Engineer: The residue that stands out at this site is a tryptophan on one of the target's helices. Where are we starting?
The target, a PPOX class F420-dependent oxidoreductase from Agromyces (possibly one domain of it): MADELSRIGAETYMLLTTFRKDGTPVSTPVWVADADGELLVWTERKTGKVKRIRRDGRVTIAPCSFRGKPRGAPVDAHARLLTDEGIGRTQAAIERKYGWLGRVLTRGAARLNGPESVIGIAITR
The starting nanobody: QVQLVESGGGLVQAGGSLRLSCAASGSIAGLGVMGWYRQAPGKQRELVAVIYGGVVPFYADSVEGRSTISSDNAKNTVYLQLSSLKPEDTAVYYCNALEFLNRHDGPQEPYWGQGTQVTVSS

Modelled complex:
Amino acid sequence: MADELSRIGAETYMLLTTFRKDGTPVSTPVWVADADGELLVWTERKTGKVKRIRRDGRVTIAPCSFRGKPRGAPVDAHARLLTDEGIGRTQAAIERKYGWLGRVLTRGAARLNGPESVIGIAITR
Amino acid sequence: QVQLVESGGGLVQAGGSLRLSCAASGSIAGLGVMGWYRQAPGKQRELVAVIYGGVVPFYADSVEGRSTISSDNAKNTVYLQLSSLKPEDTAVYYCNALEFLNRHDGPQEPYWGQGTQVTVSS
Repeated sequence: MADELSRIGAETYMLLTTFRKDGTPVSTPVWVADADGELLVWTERKTGKVKRIRRDGRVTIAPCSFRGKPRGAPVDAHARLLTDEGIGRTQAAIERKYGWLGRVLTRGAARLNGPESVIGIAITR
Repeated sequence: QVQLVESGGGLVQAGGSLRLSCAASGSIAGLGVMGWYRQAPGKQRELVAVIYGGVVPFYADSVEGRSTISSDNAKNTVYLQLSSLKPEDTAVYYCNALEFLNRHDGPQEPYWGQGTQVTVSS
């Protein structure tokens, strides 16, 4: 249900589970922001989660602790990779939710590693 | 696991300068964000300055233009140079470091120093 996305998007951390080609789950705790009816994740372009989503957008999501201990049952969802305007929208959402640290993370990474080193992920049900 | 030790505080007259140092017990090369917060009596702890990836600085408005943050990875140390000090800069200054689990995204583990007192007399 859409209410599950809103509840998870309100949490500080989300456990994002992506899948290897053989079906093996890989879980990564991430920051998350709710924007425009979907969840947005800001991350580094060259990571396993991005590679796995590019192949297969099927994911699960759950609230979690900062080290990834889940708080509740996983929810099935779909992830897609964002480019260009979507990256900017993701940065804005993270900055709005996480304040100064959000700004340090997003703007620091872009200045240090270049804007093409980062990507946004949009998550829907 | 990482311990942070501040130094360089003290008593200084208004208009003066101080250089604060934060030495880490381990390598700071893997820490994503390091910097300084301060807490004046009766006030909440507030950001002063941080440095992302040892290279990209960010400053609170209250110290922008009169502070410089830098890092020296070889010495595992972060420095904050404060100038044109005012009595309202009087506070305990805390070094902070954030270790990011996944670099750009997600949760981070904070480390705090014990603090160093800065007192600015008029």

Analyst: That tryptophan is W100. The binder covers it with L47 from the framework and V50 from CDR2. Nearby, binder Y52 and F58 in CDR2 lie along the target helix around V104 and G108, while CDR3 reaches the target's strands and loops, where binder D105 pairs with K49 and E109 with R67. Nothing discussed here has been made or assayed: the structures and the binding effects are all computed. Numbering runs sequentially along each chain.

Engineer: I only have budget for mutants predicted to improve binding. Does V56T+F100Y qualify, one substitution in CDR2 and one in CDR3?

Analyst: It doesn't; predicted binding goes down. V56 touches target R111 and L112, and T56 keeps only L112. F100 sits against target L105, whereas Y100 just grazes F66. Both substitutions add polarity where the old side chains made greasy contacts, which may be the cost, but the pair can't be split. The working design stays as it was.

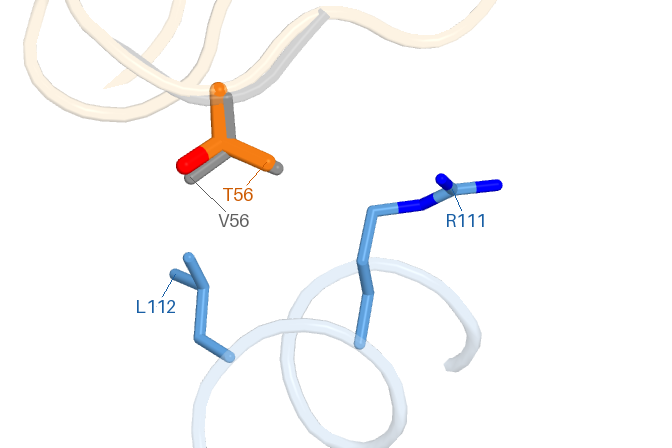
V56T in close-up, with the old side chain in gray, the new one in orange and target residues R111 and L112 in blue. Here and below, any dashes link polar atoms that lie close in one sampled model; the text follows the consensus of the predictions, so the two can differ.

Engineer: Is Y52S+H104V worth synthesizing if my goal is tighter predicted binding? That is CDR2 plus CDR3.

Analyst: No, it is predicted to bind much worse. Y52 lies across target V104, G108, A109 and L112; S52 has only faint contact with G108 and L112. At the other position, H104 rests on target E44, and V104 of the binder touches W42 as well. The likeliest reason is the lost aromatic bulk at position 52, though the two changes came together. The working design stands.

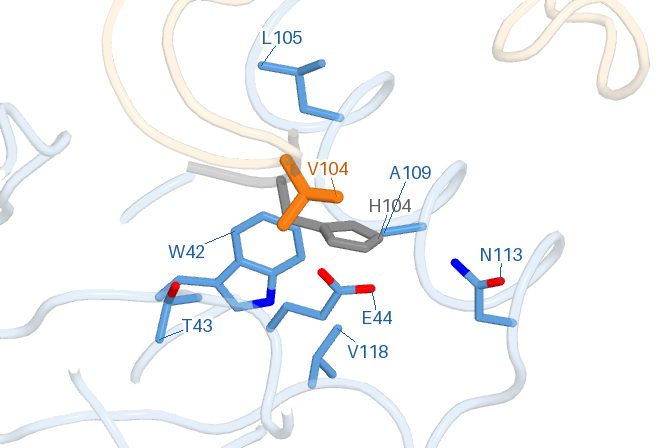
H104V in close-up, with target residues including W42, E44 and A109.

Engineer: Is H104V+Q108D, both in CDR3, predicted to be a poorer binder than the working design?

Analyst: Yes, a poorer binder by prediction. The binder's new V104 gains contacts, reaching target W42, T43, E44 and A109. Q108 only brushes its surroundings, and D108 touches even less, just F66. Binder P107 also shifts, leaving Y13, P29 and F66 for W31. A charged side chain among mostly nonpolar neighbors may be what hurts, but H104V came with it. Neither substitution is kept.

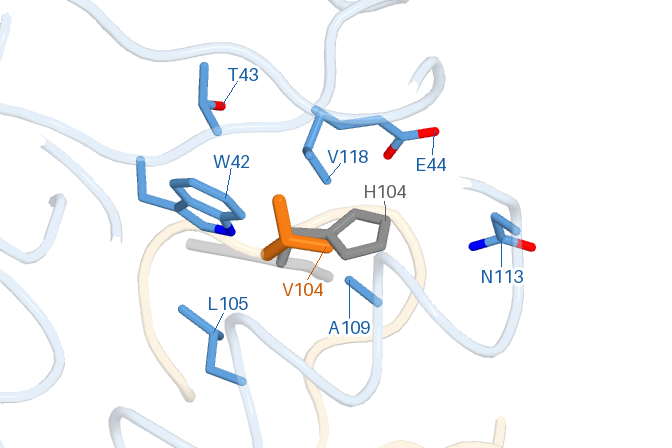
H104V in the mutant that also carries Q108D, with target residues including W42, T43, E44 and A109.

Engineer: How does Y52N+N102D change predicted affinity for the target?

Analyst: It probably lowers it, by a wide margin. N52 swaps the broad packing of Y52 for one side-chain hydrogen bond to the backbone of target V104. In CDR3, N102 barely meets T28 and P29, while D102 forms a salt bridge with K49. Even that new charge pair doesn't rescue the mutant; the lost aromatic ring is a plausible cause. The working design is unchanged.

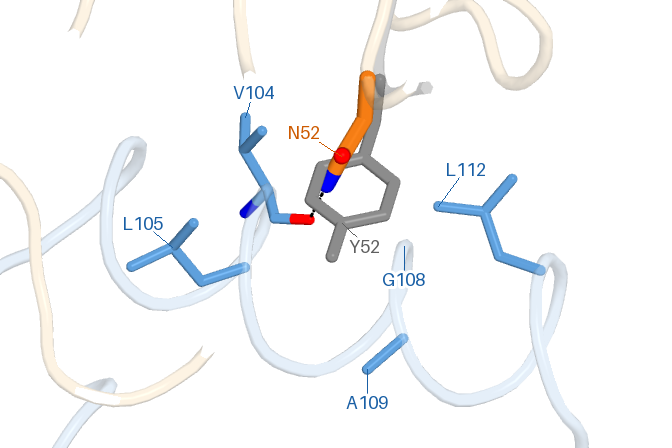
Y52N in close-up, with target residues V104, L105, G108, A109 and L112.

Engineer: Say what F100K, in CDR3, does to the interaction with the target.

Analyst: Nothing notable; the interaction is predicted to hold. F100 gives up its packing on target L105, and K100 only skims E44. Elsewhere, binder F58 picks up R111 and D105 picks up W42, which may offset the loss. This single substitution suggests the phenyl ring at position 100 is not essential. With no gain, it isn't carried forward.

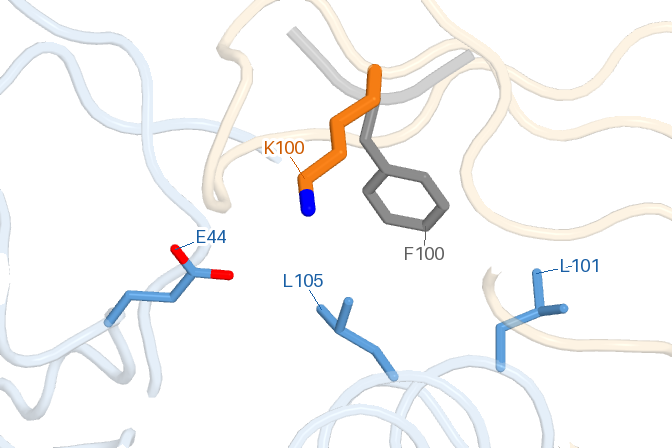
F100K in close-up, with target residues E44, L101 and L105.

Engineer: Back to the budget question: does Y52I+E109D qualify as a predicted improvement?

Analyst: It doesn't; predicted binding drops sharply. Before the change, Y52 covers the helix and E109 both packs on target F66 and forms a salt bridge with R67. Afterwards the modelled placement is too uncertain to read contacts from, so they can't explain the result. Isoleucine does lack tyrosine's aromatic ring, but E109D may contribute too. The working design stays put.

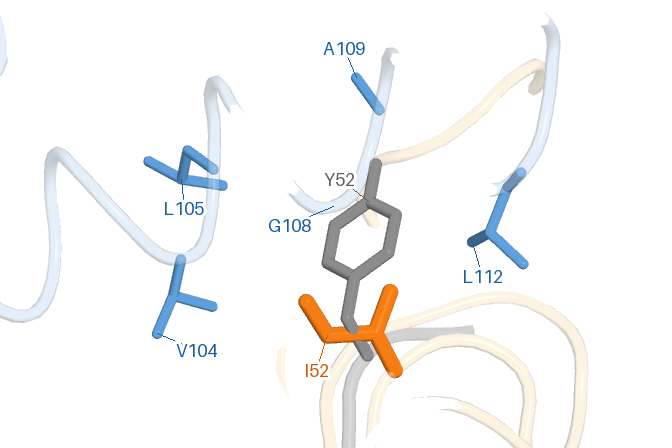
Y52I in close-up, with target residues V104, L105, G108, A109 and L112.

Engineer: Is F58L, a lone CDR2 substitution, worth synthesizing if I want tighter predicted binding?

Analyst: No, it is predicted to bind far worse. F58 packs on target V104, R107 and G108. For L58, the model again gives no placement reliable enough to describe. Since nothing else changed, the loss belongs to this substitution, and the missing aromatic ring is the natural suspect. F58 remains.

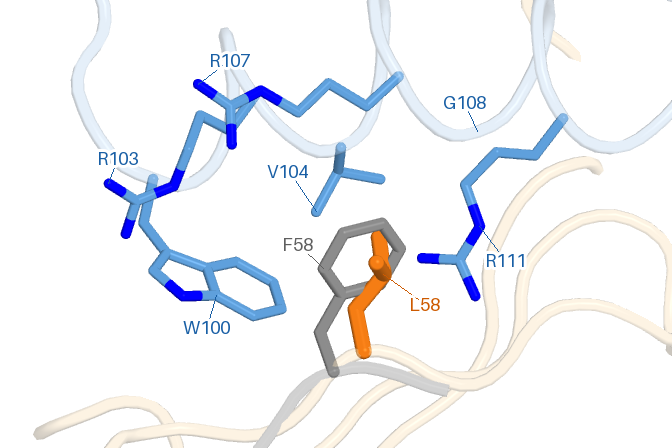
F58L in close-up, with target residues including W100, V104, R107 and G108.

Engineer: Is Q108Y, in CDR3, predicted to be a poorer binder than the working design?

Analyst: No, it is predicted to be a better one. Q108 has only glancing contacts, while Y108 packs firmly on target W31 and L101. Binder P107 also reaches W31, and D105 forms a backbone-to-backbone hydrogen bond with it. An aromatic side chain plausibly suits this tryptophan and leucine better than a polar amide. Q108Y joins the working design.

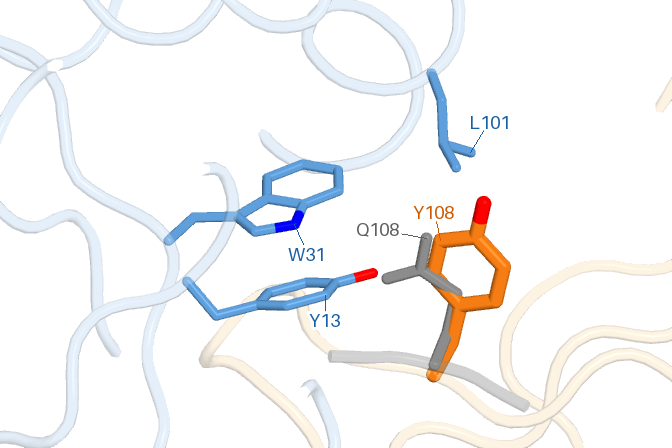
Q108Y in close-up, with target residues Y13, W31 and L101.

Engineer: How does Y108I change predicted affinity, now that tyrosine is there?

Analyst: It probably lowers it. I108 still packs on target W31 and L101, adds L105, and its backbone hydrogen-bonds to Y13. But binder D105 loses its backbone bond with W31, and P107 loses its packing there. So the side chain's own contacts don't explain the drop; the disturbed neighbors might. Y108 stays.

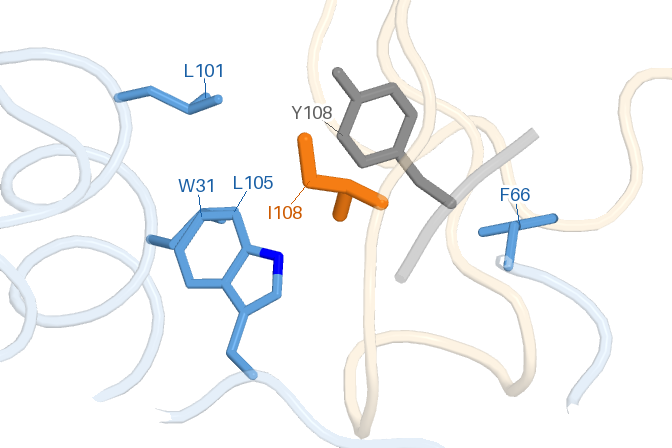
Y108I in close-up, with target residues W31, F66, L101 and L105.

Engineer: Say what L98F+N102M, both in CDR3, does to the interaction.

Analyst: It loosens it, by a large predicted margin. F98 keeps the contact L98 has with target L101, but M102 loses N102's contact with T28 and settles nowhere. Binder L101 also comes away from F66 and R67. There are gains, including a salt bridge from binder R103 to target E44, so the contacts give a mixed picture and no clear culprit. The working design is kept.

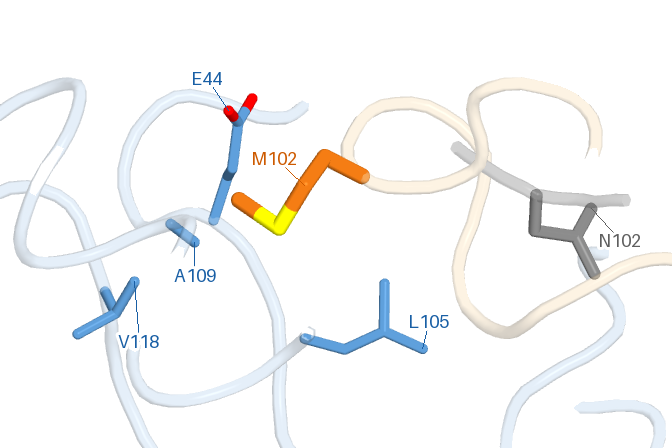
N102M in close-up, with target residues E44, L105, A109 and V118.

Engineer: Does Y52A qualify for a budget reserved for mutants predicted to be better binders?

Analyst: It doesn't; predicted binding goes down. In the working design Y52 packs on target V104, L105, G108, A109 and L112, and A52 merely grazes V104 and L112. Here the substitution stands alone, so the loss is its own, most likely because alanine is too small to cover that stretch of helix. Y52 remains.

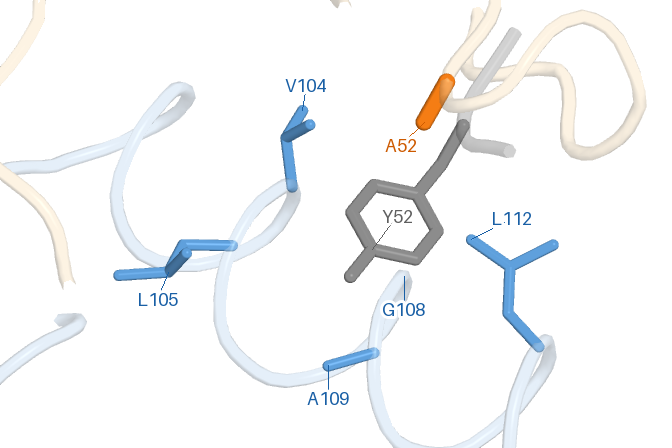
Y52A in close-up, with target residues V104, L105, G108, A109 and L112.

Engineer: Is V50F+F100V worth synthesizing? It pairs CDR2 with CDR3.

Analyst: No, it is predicted to bind worse. V50 packs on target W100 and V104; F50 leaves both for L101. V100 loses the contact F100 makes with L105. Binder E99 gains a salt bridge with R67, yet Y108 lets go of L101 and D105 loses its backbone bond with W31. The bulkier F50 may fit poorly, but the pair leaves that unproven. Neither change is adopted.

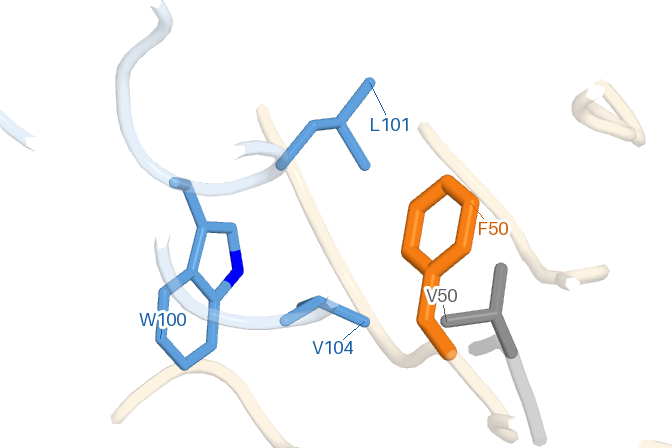
V50F in close-up, with target residues W100, L101 and V104.

Engineer: Is V33I+H104F, in CDR1 and CDR3, predicted to be a poorer binder than the working design?

Analyst: No, an equivalent one by prediction. I33 keeps V33's packing on target V104. F104 spreads from E44 alone to T43, A109, N113, S117 and V118 as well. That wider contact brings no visible gain, and the contacts don't say why. The working design carries on unchanged.

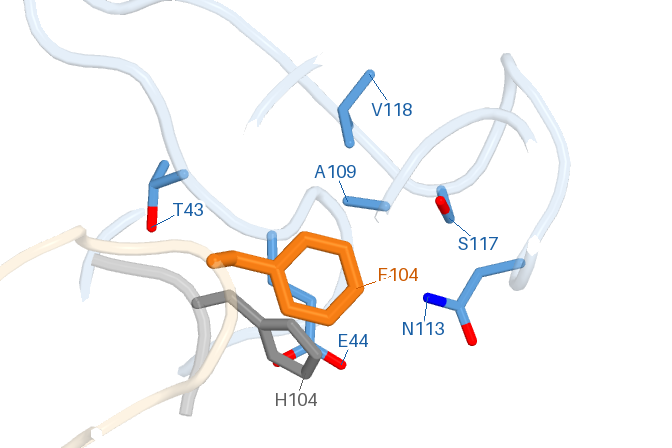
H104F in close-up, with target residues T43, E44, A109, N113, S117 and V118.

Engineer: How does H104T alone change predicted affinity?

Analyst: It probably leaves it unchanged. T104 still packs on target E44, and its side chain adds a hydrogen bond to that residue's backbone. The new bond may simply make up for the smaller side chain. H104 stays.

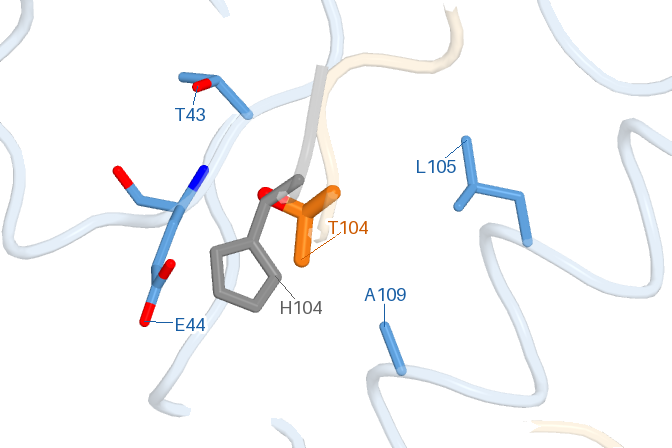
H104T in close-up, with target residues T43, E44, L105 and A109.

Engineer: Say what V55I, in CDR2, does to the interaction.

Analyst: Nothing notable; it is expected to hold. V55 and I55 both pack on target L112. Swapping one aliphatic side chain for a slightly larger one seems to be tolerated without being rewarded. V55 remains.

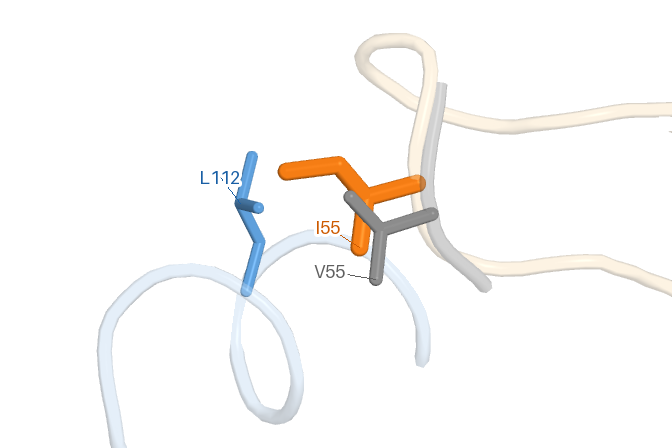
V55I in close-up, with target residue L112.

Engineer: Does R103V+H104Y, two neighbors in CDR3, qualify as a predicted improvement in binding?

Analyst: It qualifies; predicted binding goes up. R103 of the binder has no lasting contact, and its replacement V103 lightly touches target W42 and L105. H104 packs on E44 alone, while Y104 packs on T43, E44, A109 and V118 and hydrogen-bonds to N113. A side chain both aromatic and polar may suit this mixed patch, though R103V could share the credit. Both substitutions enter the working design beside Q108Y.

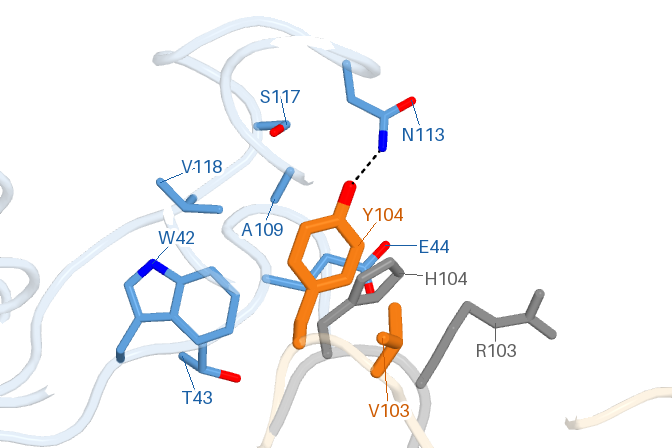
R103V and H104Y in close-up, with target residues including W42, E44, A109 and N113.

Engineer: Is Y52F+E109Y, in CDR2 and CDR3, worth synthesizing for tighter predicted binding?

Analyst: Probably not; predicted binding looks unchanged. F52 keeps every target contact of Y52, which suggests the ring matters more than the hydroxyl. Y109 still packs on F66 but gives up the salt bridge with R67, and binder V33 loses V104. A gain and a loss could be cancelling out, so neither position is settled. The working design stands.

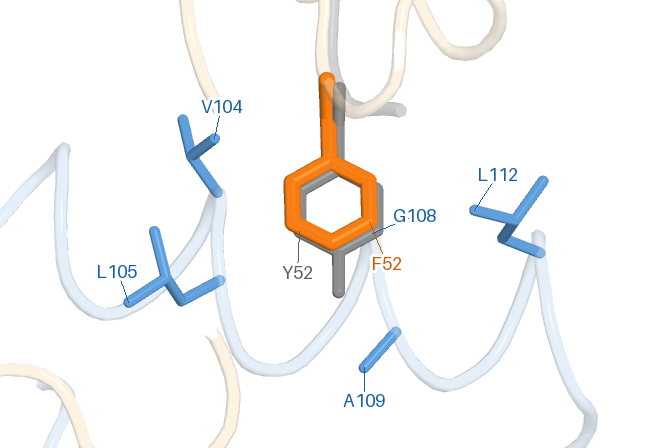
Y52F in close-up, with target residues V104, L105, G108, A109 and L112.

Engineer: Which design comes out best overall?

Analyst: The starting nanobody with R103V, H104Y and Q108Y, predicted to bind far better than the start.
Its sequence: QVQLVESGGGLVQAGGSLRLSCAASGSIAGLGVMGWYRQAPGKQRELVAVIYGGVVPFYADSVEGRSTISSDNAKNTVYLQLSSLKPEDTAVYYCNALEFLNVYDGPYEPYWGQGTQVTVSS

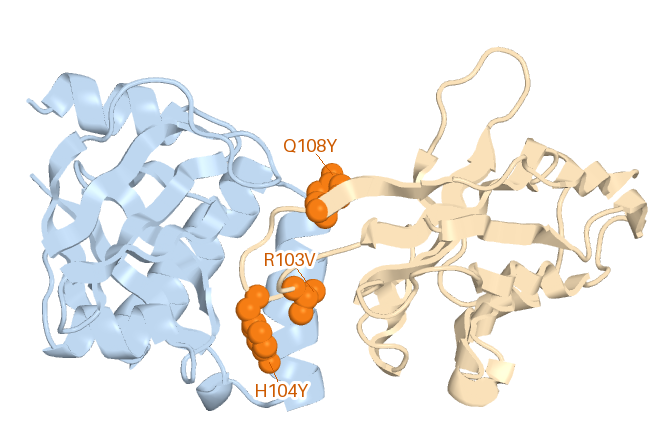
The whole final complex, with the target in pale blue, the binder in pale orange and the side chains that differ from the start as orange spheres.

Engineer: So what does this target want from a binder?

Analyst: The predictions favor aromatic side chains in CDR2 against the helix around target V104 and G108. F58 should stay, since leucine alone carries a large predicted cost, and position 52 seems to need a ring: alanine alone is worse, and serine, asparagine and isoleucine all sit in heavily losing pairs. Phenylalanine there looks acceptable, though it was tried only with E109Y.

In CDR3, position 108 favors tyrosine against W31 and L101, over both glutamine and isoleucine. Position 104 accepts histidine or threonine, and tyrosine looks best, with the caveat that it arrived with R103V. Valine there appears only in losing pairs. Position 55, by L112, takes valine or isoleucine equally well. Valine also seems to suit position 50, by W100, though phenylalanine was tried there only alongside F100V. Position 100 tolerates lysine.

For charge, D105 facing K49 and E109 facing R67 are sensible to keep, but D105 was never varied, and losing E109's salt bridge showed no net cost in its one readable test. What to avoid is trimming the CDR2 aromatics, or trusting a new contact to pay for a lost one: N102D gained a salt bridge and Y108I a hydrogen bond, and both mutants were still predicted to be poorer binders.